# Side-chain swaps in a minibinder against a RelE/ParE family toxin

Target sequence: MTRSVEFKPAAQGDIAVAFAWYEAQRTGLGAEFLRAIATARDQLAHSADRYPVTRGVFRWIKLRRFPYALHFDIVADGVRVHACLHFRQSPTRWPGA

Starting binder sequence: MRRIKLALFDADGEPLAFEDSDGRVYRLDRNNLDPEQARIYRALRRAYRRRRGRPLFFVEVAL

This is the structural model for those sequences.
Amino acid sequence: MTRSVEFKPAAQGDIAVAFAWYEAQRTGLGAEFLRAIATARDQLAHSADRYPVTRGVFRWIKLRRFPYALHFDIVADGVRVHACLHFRQSPTRWPGA
Amino acid sequence: MRRIKLALFDADGEPLAFEDSDGRVYRLDRNNLDPEQARIYRALRRAYRRRRGRPLFFVEVAL
């Protein structure tokens, strides 16, 4: 079963900011970050329900190679990604509290 | 035919990177575009306008 994956405006902004930061560190690193995003999206499209709810209705998936997670919920129409947060940016929003 | 699955833009609508149908992500440098990249760049600029300026979106653009 394959679910559609929607990135909400806040998550899109989070990703754009992180991309710009990584590109400033090294040319091409932002593209690697975006590749990790694309991989996570594909994992959510196929297996979102394998990621347990950790707070309210929200679940998260860790990106490969980068200390970020996509925070999402599952709805009848698919997956909604609400944020892309660094592990240290929002402790109160970060599961494992 | 190539399909763009994901595109990222800056605040001014400049395409920064895209994921194509092979699942790979490519960076775009507007100062250093080969002919294929130039076609992709223009297609992404048009898609950005149609999508009302969203910085990241899934697209299906035939190239």
């Amino acid at each position: 079963m394959t679910r559609s994956v929607e990135f909400k405006p806040a998550a899109q902004g989070d990703i754009a900011v992180a991309f710009a930061w990584y590109e400033a560190q090294r040319t091409g690193l932002g593209a690697e970050f975006l590749r990790a995003i694309a991989t996570a999206r594909d994992q959510l499209a196929h297996s979102a329900d394998r990621y347990p709810v950790t707070r309210g209705v929200f679940r998260w998936i860790k990106l490969r190679r980068f200390p970020y997670a996509l925070h999402f919920d599952i709805v009848a129409d698919g997956v909604r990604v609400h944020a892309c947060l660094h592990f240290r940016q929002s402790p109160t929003r970060w599961p494992g509290a | 035919m190539r399909r763009i699955k994901l595109a990222l833009f800056d605040a001014d609508g400049e395409p920064l990177a895209f994921e194509d149908s092979d699942g790979r992500v490519y960076r775009l440098d507007r100062n250093n575009l080969d002919p294929e990249q130039a076609r992709i760049y223009r297609a992404l600029r048009r898609a950005y306008r149609r999508r009302r300026g969203r910085p990241l979106f899934f697209v299906e653009v035939a190239l």

## The site

The target was a RelE/ParE family toxin from a type II toxin-antitoxin system of Pseudomonadota. Its site was mostly helical, with Phe7 contributed by a strand. Phe7, Ile15, Ala16, Phe19, Ala31, Leu34, Ile37 and Ala38 offered nonpolar surface, while Gln12, Glu23, Arg35 and Arg41 supplied polar and charged groups.

The 63-residue binder met this surface with its strands. Its Leu6, Leu8, Leu16, Ala17 and Val25 covered the region around target Phe19 and Leu34, and its Pro55, Leu56 and Phe58 lay by target Gln12, Phe7 and Arg41. Salt bridges joined binder Glu19 to target Arg41 and binder Arg27 to target Glu23.

All structures and outcomes here came from computational prediction, and none was measured in an experiment. Each variant was built on, and compared with, the best design so far, called the reference.

## K5H, L16E and V25D

Together, K5H, L16E and V25D were predicted to impair binding. Binder Lys5 had been near target Arg41, Leu16 had rested on target Phe19, and Val25 had touched target Ala31, Leu34 and Arg35. The variant could not be placed reliably on the target. Burying carboxylates against nonpolar surface is a plausible cost, but no single swap could be blamed.

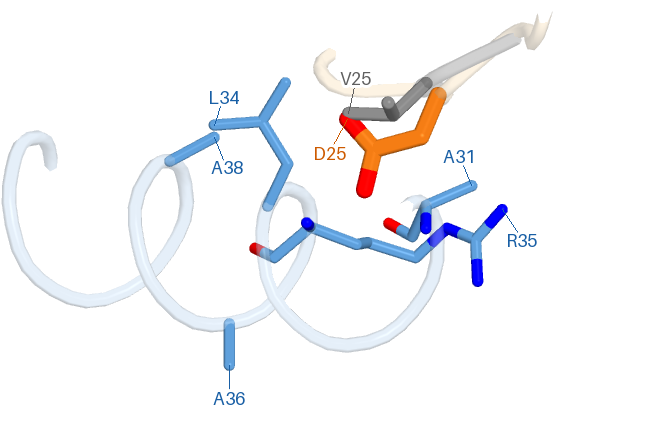
V25D, with the variant laid onto the earlier pose, showing the old side chain in gray, the new one in orange and target residues, including Ala31, Leu34 and Arg35, in blue. Throughout, dashed lines are the polar contacts of just the one model drawn; only those that persist from model to model count as bonds in the text.

## K5V

On its own, K5V was predicted to be harmful. Binder Lys5, on the first strand, had sat close to the positive charge of target Arg41, so valine might have relieved a repulsion. Instead, the binder's placement became uncertain, leaving no contacts to explain the result.

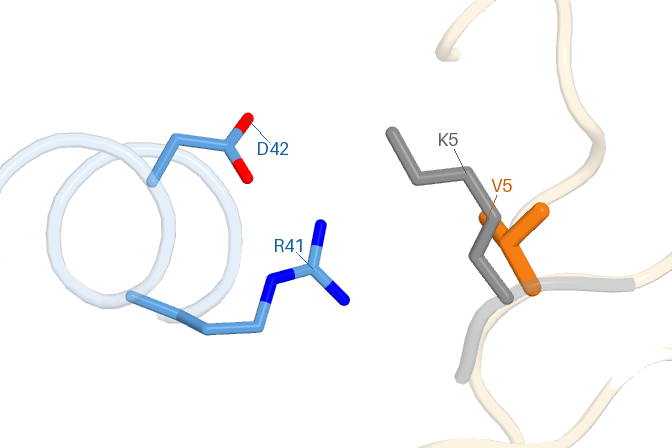
K5V beside target Arg41 and Asp42.

## P55I

The P55I swap was predicted to improve binding, and the variant became the reference. Both proline and isoleucine lay against target Gln12, while elsewhere binder Lys5 no longer approached target Arg41. Position 55 belonged to the fourth strand, which isoleucine may have suited because it is beta-branched and has the backbone NH that proline lacks.

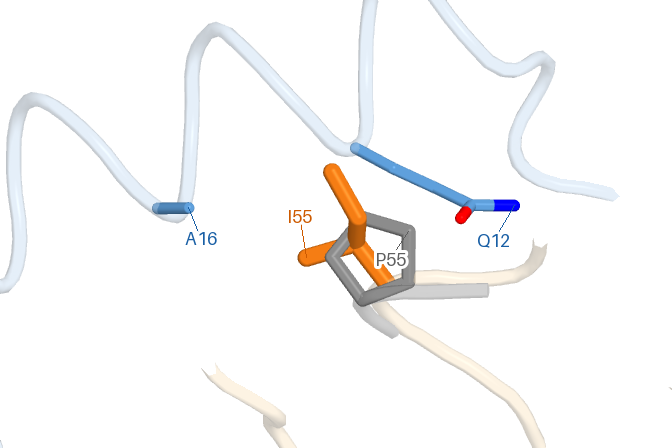
P55I with target Gln12 and Ala16.

## F58D

F58D was predicted to be beneficial and was carried forward. In the reference, the binder's phenylalanine had leaned against target Arg41, whereas aspartate formed a salt bridge with it. Pairing the arginine's charge from this point on the fourth strand was apparently worth more than covering it with a ring.

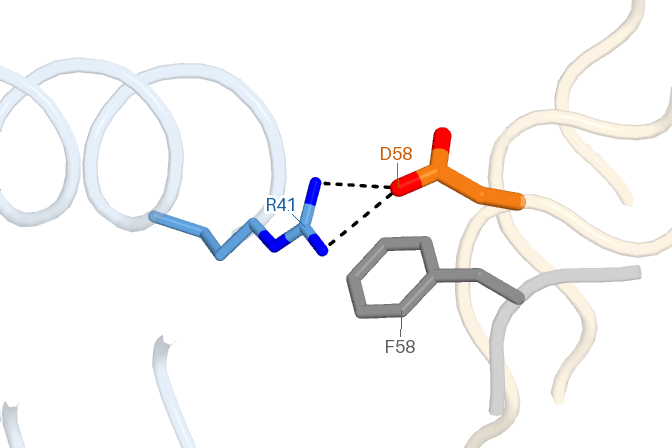
F58D and target Arg41, with the old binder laid onto the new pose.

## R27E

Reversing a charge with R27E was predicted to be damaging. Binder Arg27, on the third strand, had formed a salt bridge with target Glu23 and touched Thr27. Glutamate gained contact with target Ala31, including a hydrogen bond to its backbone, but placed a negative charge beside Glu23. Turning attraction into repulsion probably outweighed those gains.

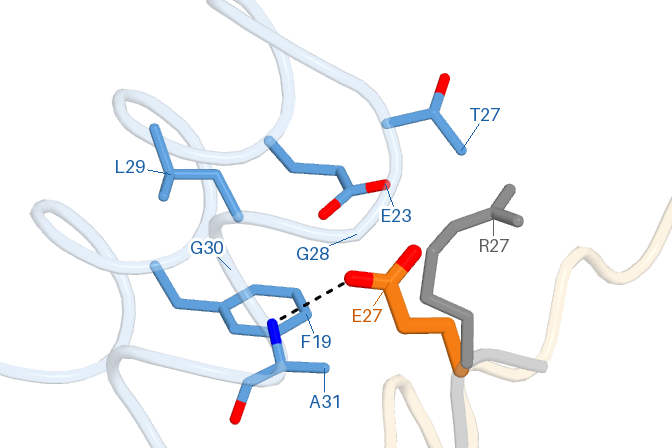
R27E among target residues including Glu23, Thr27 and Ala31.

## F9W

F9W was predicted to be deleterious. Binder Phe9 had only grazed target Ala16, and tryptophan found no consistent partner. Along the same strand, binder Leu6 lost its contact with target Leu34, suggesting that the larger ring disturbed nearby packing while adding none of its own.

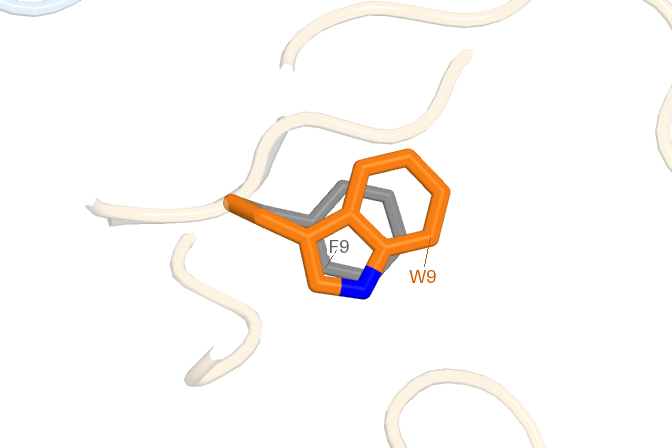
F9W, with no target residue near enough to be drawn.

## R54Y

The loop swap R54Y was predicted to impair binding. Binder Arg54 had made a backbone hydrogen bond to target Gln12; tyrosine lay against Gln12 without that bond. Side chains influence the shape of a loop, so the ring may have moved the backbone out of bonding position.

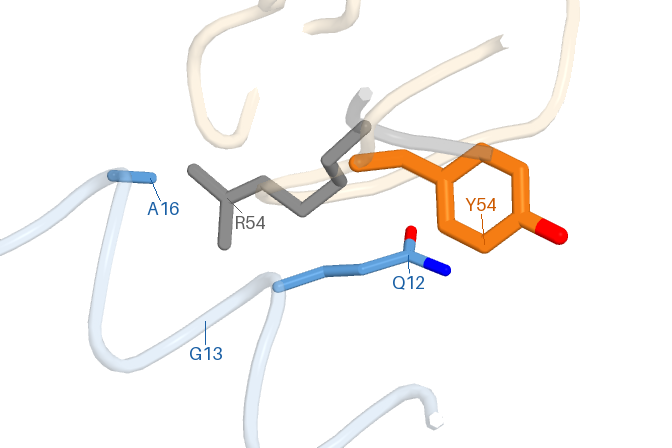
R54Y near target Gln12, Gly13 and Ala16.

## I55Y

I55Y was predicted to be harmful, so isoleucine stayed. In the current reference, binder Ile55 touched both Gln12 and Ile15 of the target. Tyrosine kept the Gln12 contact and added a backbone hydrogen bond, but lost Ile15. Target Arg41 also switched its salt bridge from binder Asp58 to Glu19, hinting that the bulky ring had shifted the fourth strand.

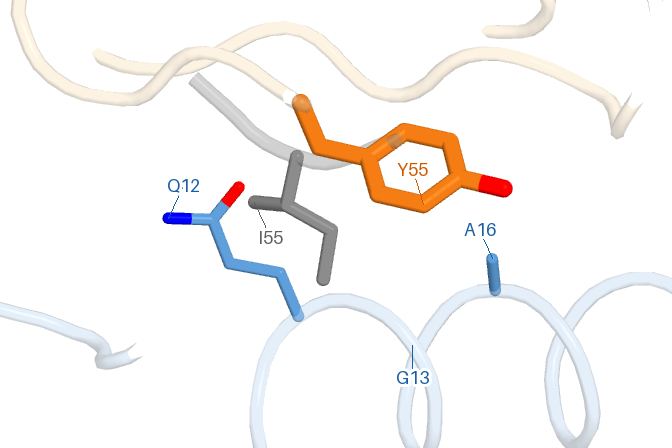
I55Y with target Gln12, Gly13 and Ala16, the old binder laid onto the new pose.

## R27K

The charge-preserving R27K swap was predicted to be deleterious. Lysine maintained the salt bridge to target Glu23 but lost arginine's contact with target Thr27, and a new backbone hydrogen bond from binder Gly23 to target Arg35 did not compensate. Taken with R27E, this suggested that arginine's reach and broad guanidinium group mattered as well as its charge.

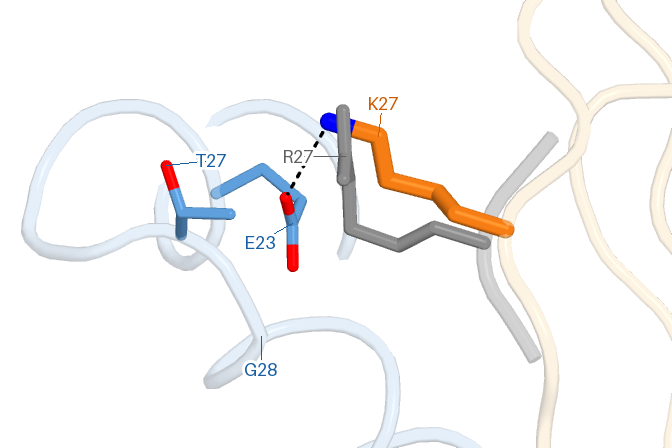
R27K beside target Glu23, Thr27 and Gly28.

## L8Q, L16Y and F57R

The combination of L8Q, L16Y and F57R was predicted to be severely damaging. Binder Leu8 had covered target Ala16, Phe19 and Leu34, and Leu16 had also met Phe19. Binder Phe57 by now lay against target Phe7 and Arg41.

No dependable arrangement emerged for the variant. Glutamine would put a polar amide on a nonpolar patch, and arginine would bring a like charge toward Arg41. Either could have hurt, as could the bulk of tyrosine, but their effects were not separated.

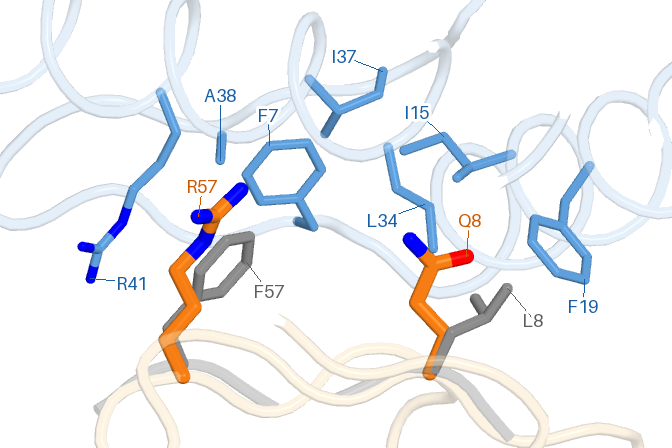
L8Q and F57R, with the variant laid onto the earlier pose, among target residues including Phe7, Phe19, Leu34 and Arg41.

## F9H, E19S and R54I

A variant carrying F9H, E19S and R54I was predicted to impair binding greatly. Histidine lost the faint contact of binder Phe9 with target Ala16. Serine, like the glutamate before it, only skimmed target Ala38, and Ile54 kept the backbone hydrogen bond to target Gln12 while adding packing there. These modest changes did not explain so large a decline.

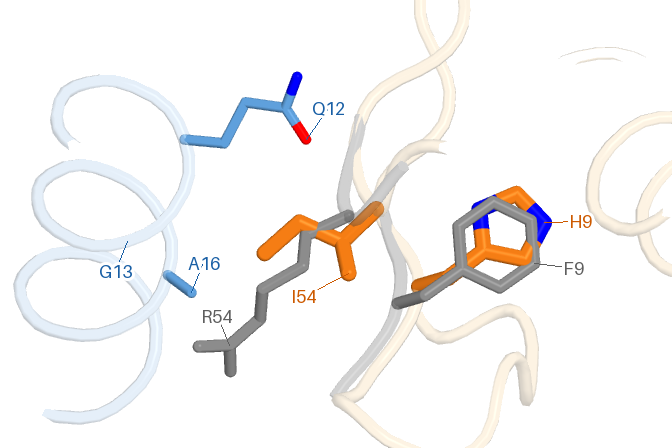
R54I and F9H, with target Gln12, Gly13 and Ala16.

## E19M

E19M was predicted to be advantageous and entered the reference. Binder Glu19, on the second strand, was by then making only marginal contact with target Ala38, while Asp58 paired with target Arg41. Methionine settled against target Leu34, Arg35 and Ala38.

Its flexible, nonpolar chain probably suited this helical surface, where even arginine offers a hydrocarbon stem. The gain came despite binder Leu6, Leu8 and Leu16 losing contact with target Ala38, Leu34 and Phe19, respectively.

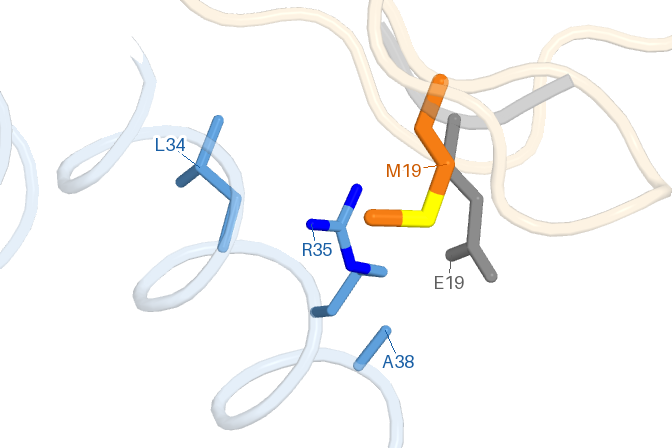
E19M with target Leu34, Arg35 and Ala38.

## L16I

L16I was predicted to be neutral, and the reference stood. Binder Leu16 no longer had a lasting contact with the target, and isoleucine merely brushed target Phe19. Exchanging similar side chains at the fringe of the interface presumably left little to gain or lose.

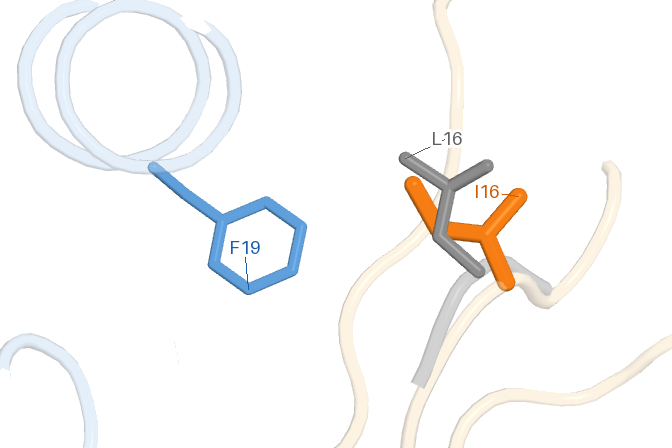
L16I near target Phe19.

## R51H

In the binder's helix, R51H was predicted to be harmless, but it was not retained. Neither arginine nor histidine engaged the target consistently. Binder Leu8 regained its contact with target Leu34, without a clear benefit.

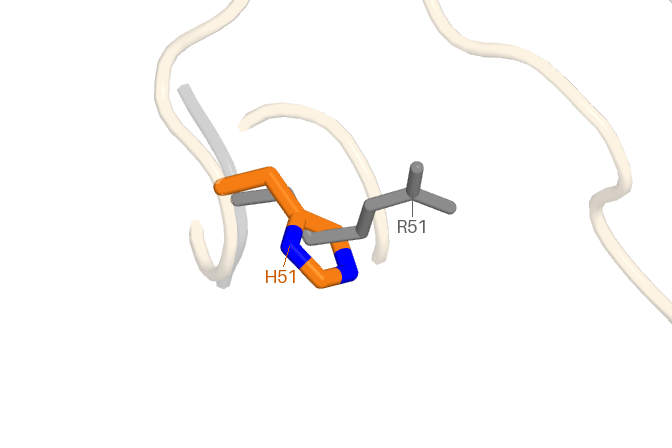
R51H, with no target residue within drawing range.

## D10S, A11R and L16I

Made together, D10S, A11R and L16I were predicted to be helpful, and all three were carried forward. None of these binder positions held a stable contact with the target before or after, so direct contacts offered no explanation. Because L16I alone had changed little, the gain may have involved the other two swaps, which made the first strand and its adjoining loop more positive, or it may have required the combination.

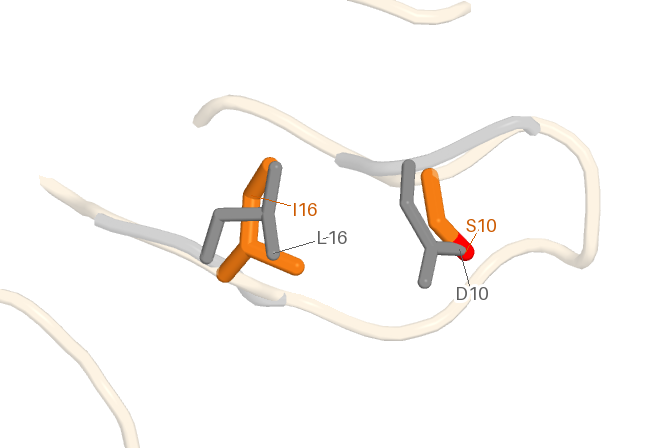
L16I and D10S, with no target residue close enough to appear.

## E36R

The charge reversal E36R was predicted to be tolerated, leaving the reference unchanged. At this position in the binder's helix, neither side chain had a regular partner on the target. That probably accounted for the contrast with R27E, where a reversal broke a salt bridge.

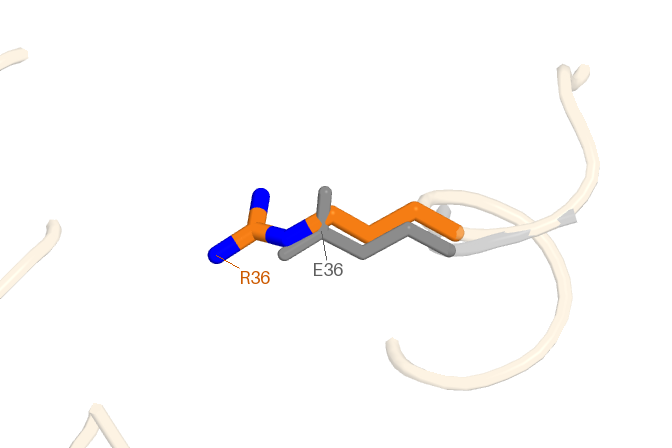
E36R, with no target residue near enough to be shown.

## F57I

F57I was predicted to be strongly deleterious. Isoleucine still touched target Phe7 and Arg41, as binder Phe57 had, so the identity of the partners did not explain the loss. The quality of the fit may have: a flat aromatic ring can meet another ring and interact with arginine's positive charge in ways that a smaller aliphatic group cannot.

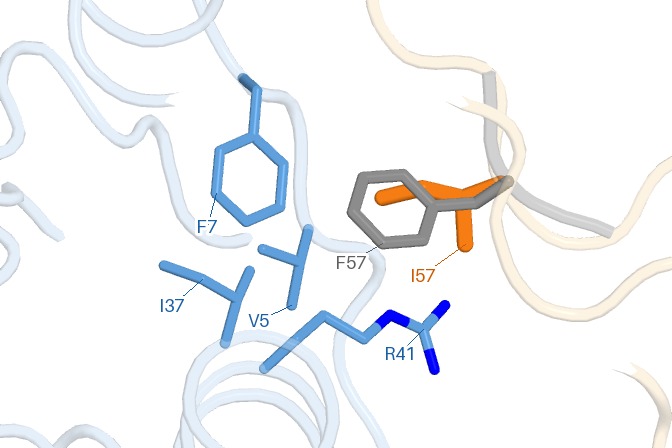
F57I among target Val5, Phe7, Ile37 and Arg41.

## L63V

At the binder's C-terminus, L63V was predicted to be neutral and was not adopted. Neither residue made persistent contact with the target. Binder Ile55 lost a backbone hydrogen bond that it had by then formed with target Gln12, at no evident cost.

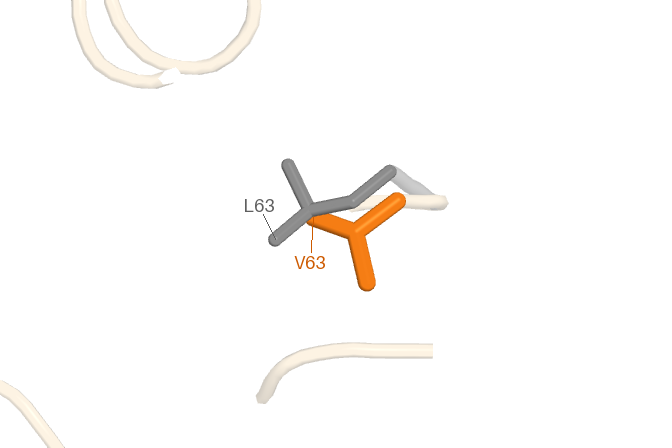
L63V, with no target residue close enough to be drawn.

## The resulting design

The best design combined D10S, A11R, L16I, E19M, P55I and F58D. It was predicted to bind far better than the starting design, and its interface was modelled with confidence.

Final binder sequence: MRRIKLALFSRDGEPIAFMDSDGRVYRLDRNNLDPEQARIYRALRRAYRRRRGRILFDVEVAL

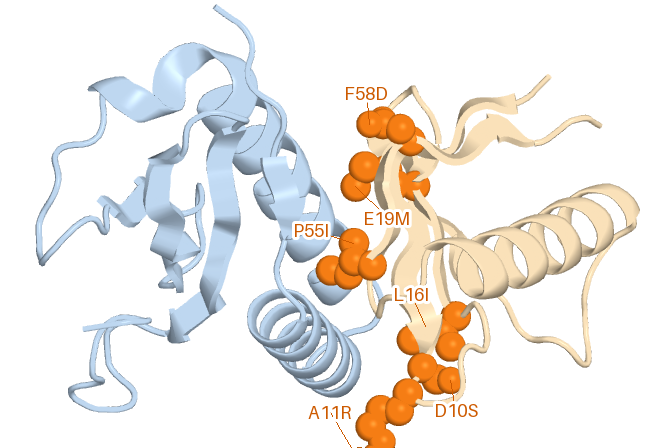
The whole final complex, with the target in pale blue, the binder in pale orange and side chains that differ from the start as orange spheres.

## What this target wants from a binder

The predictions favored strands that presented nonpolar side chains to the target's helices: binder Leu6 against Leu34, Leu8 against Ala16 and Phe19, Val25 against Ala31, and Met19 across Leu34, Arg35 and Ala38. On the fourth strand, they preferred isoleucine at 55, beside target Gln12 and Ile15, and aromatic Phe57, against target Phe7 and Arg41.

Around this packing, they favored matched polar partners: binder Arg27 with target Glu23, binder Asp58 with target Arg41, and the backbone around binder Arg54 with target Gln12. Binder positions 36, 51 and 63 accepted the swaps tried.

The predictions argued against replacing Phe57 with isoleucine, exchanging Arg27 even for lysine, putting valine at 5, or introducing tryptophan at 9 or tyrosine at 54 or 55. Polar or charged residues at 8, 16 and 25 also looked unfavorable, although that evidence came only from combined swaps.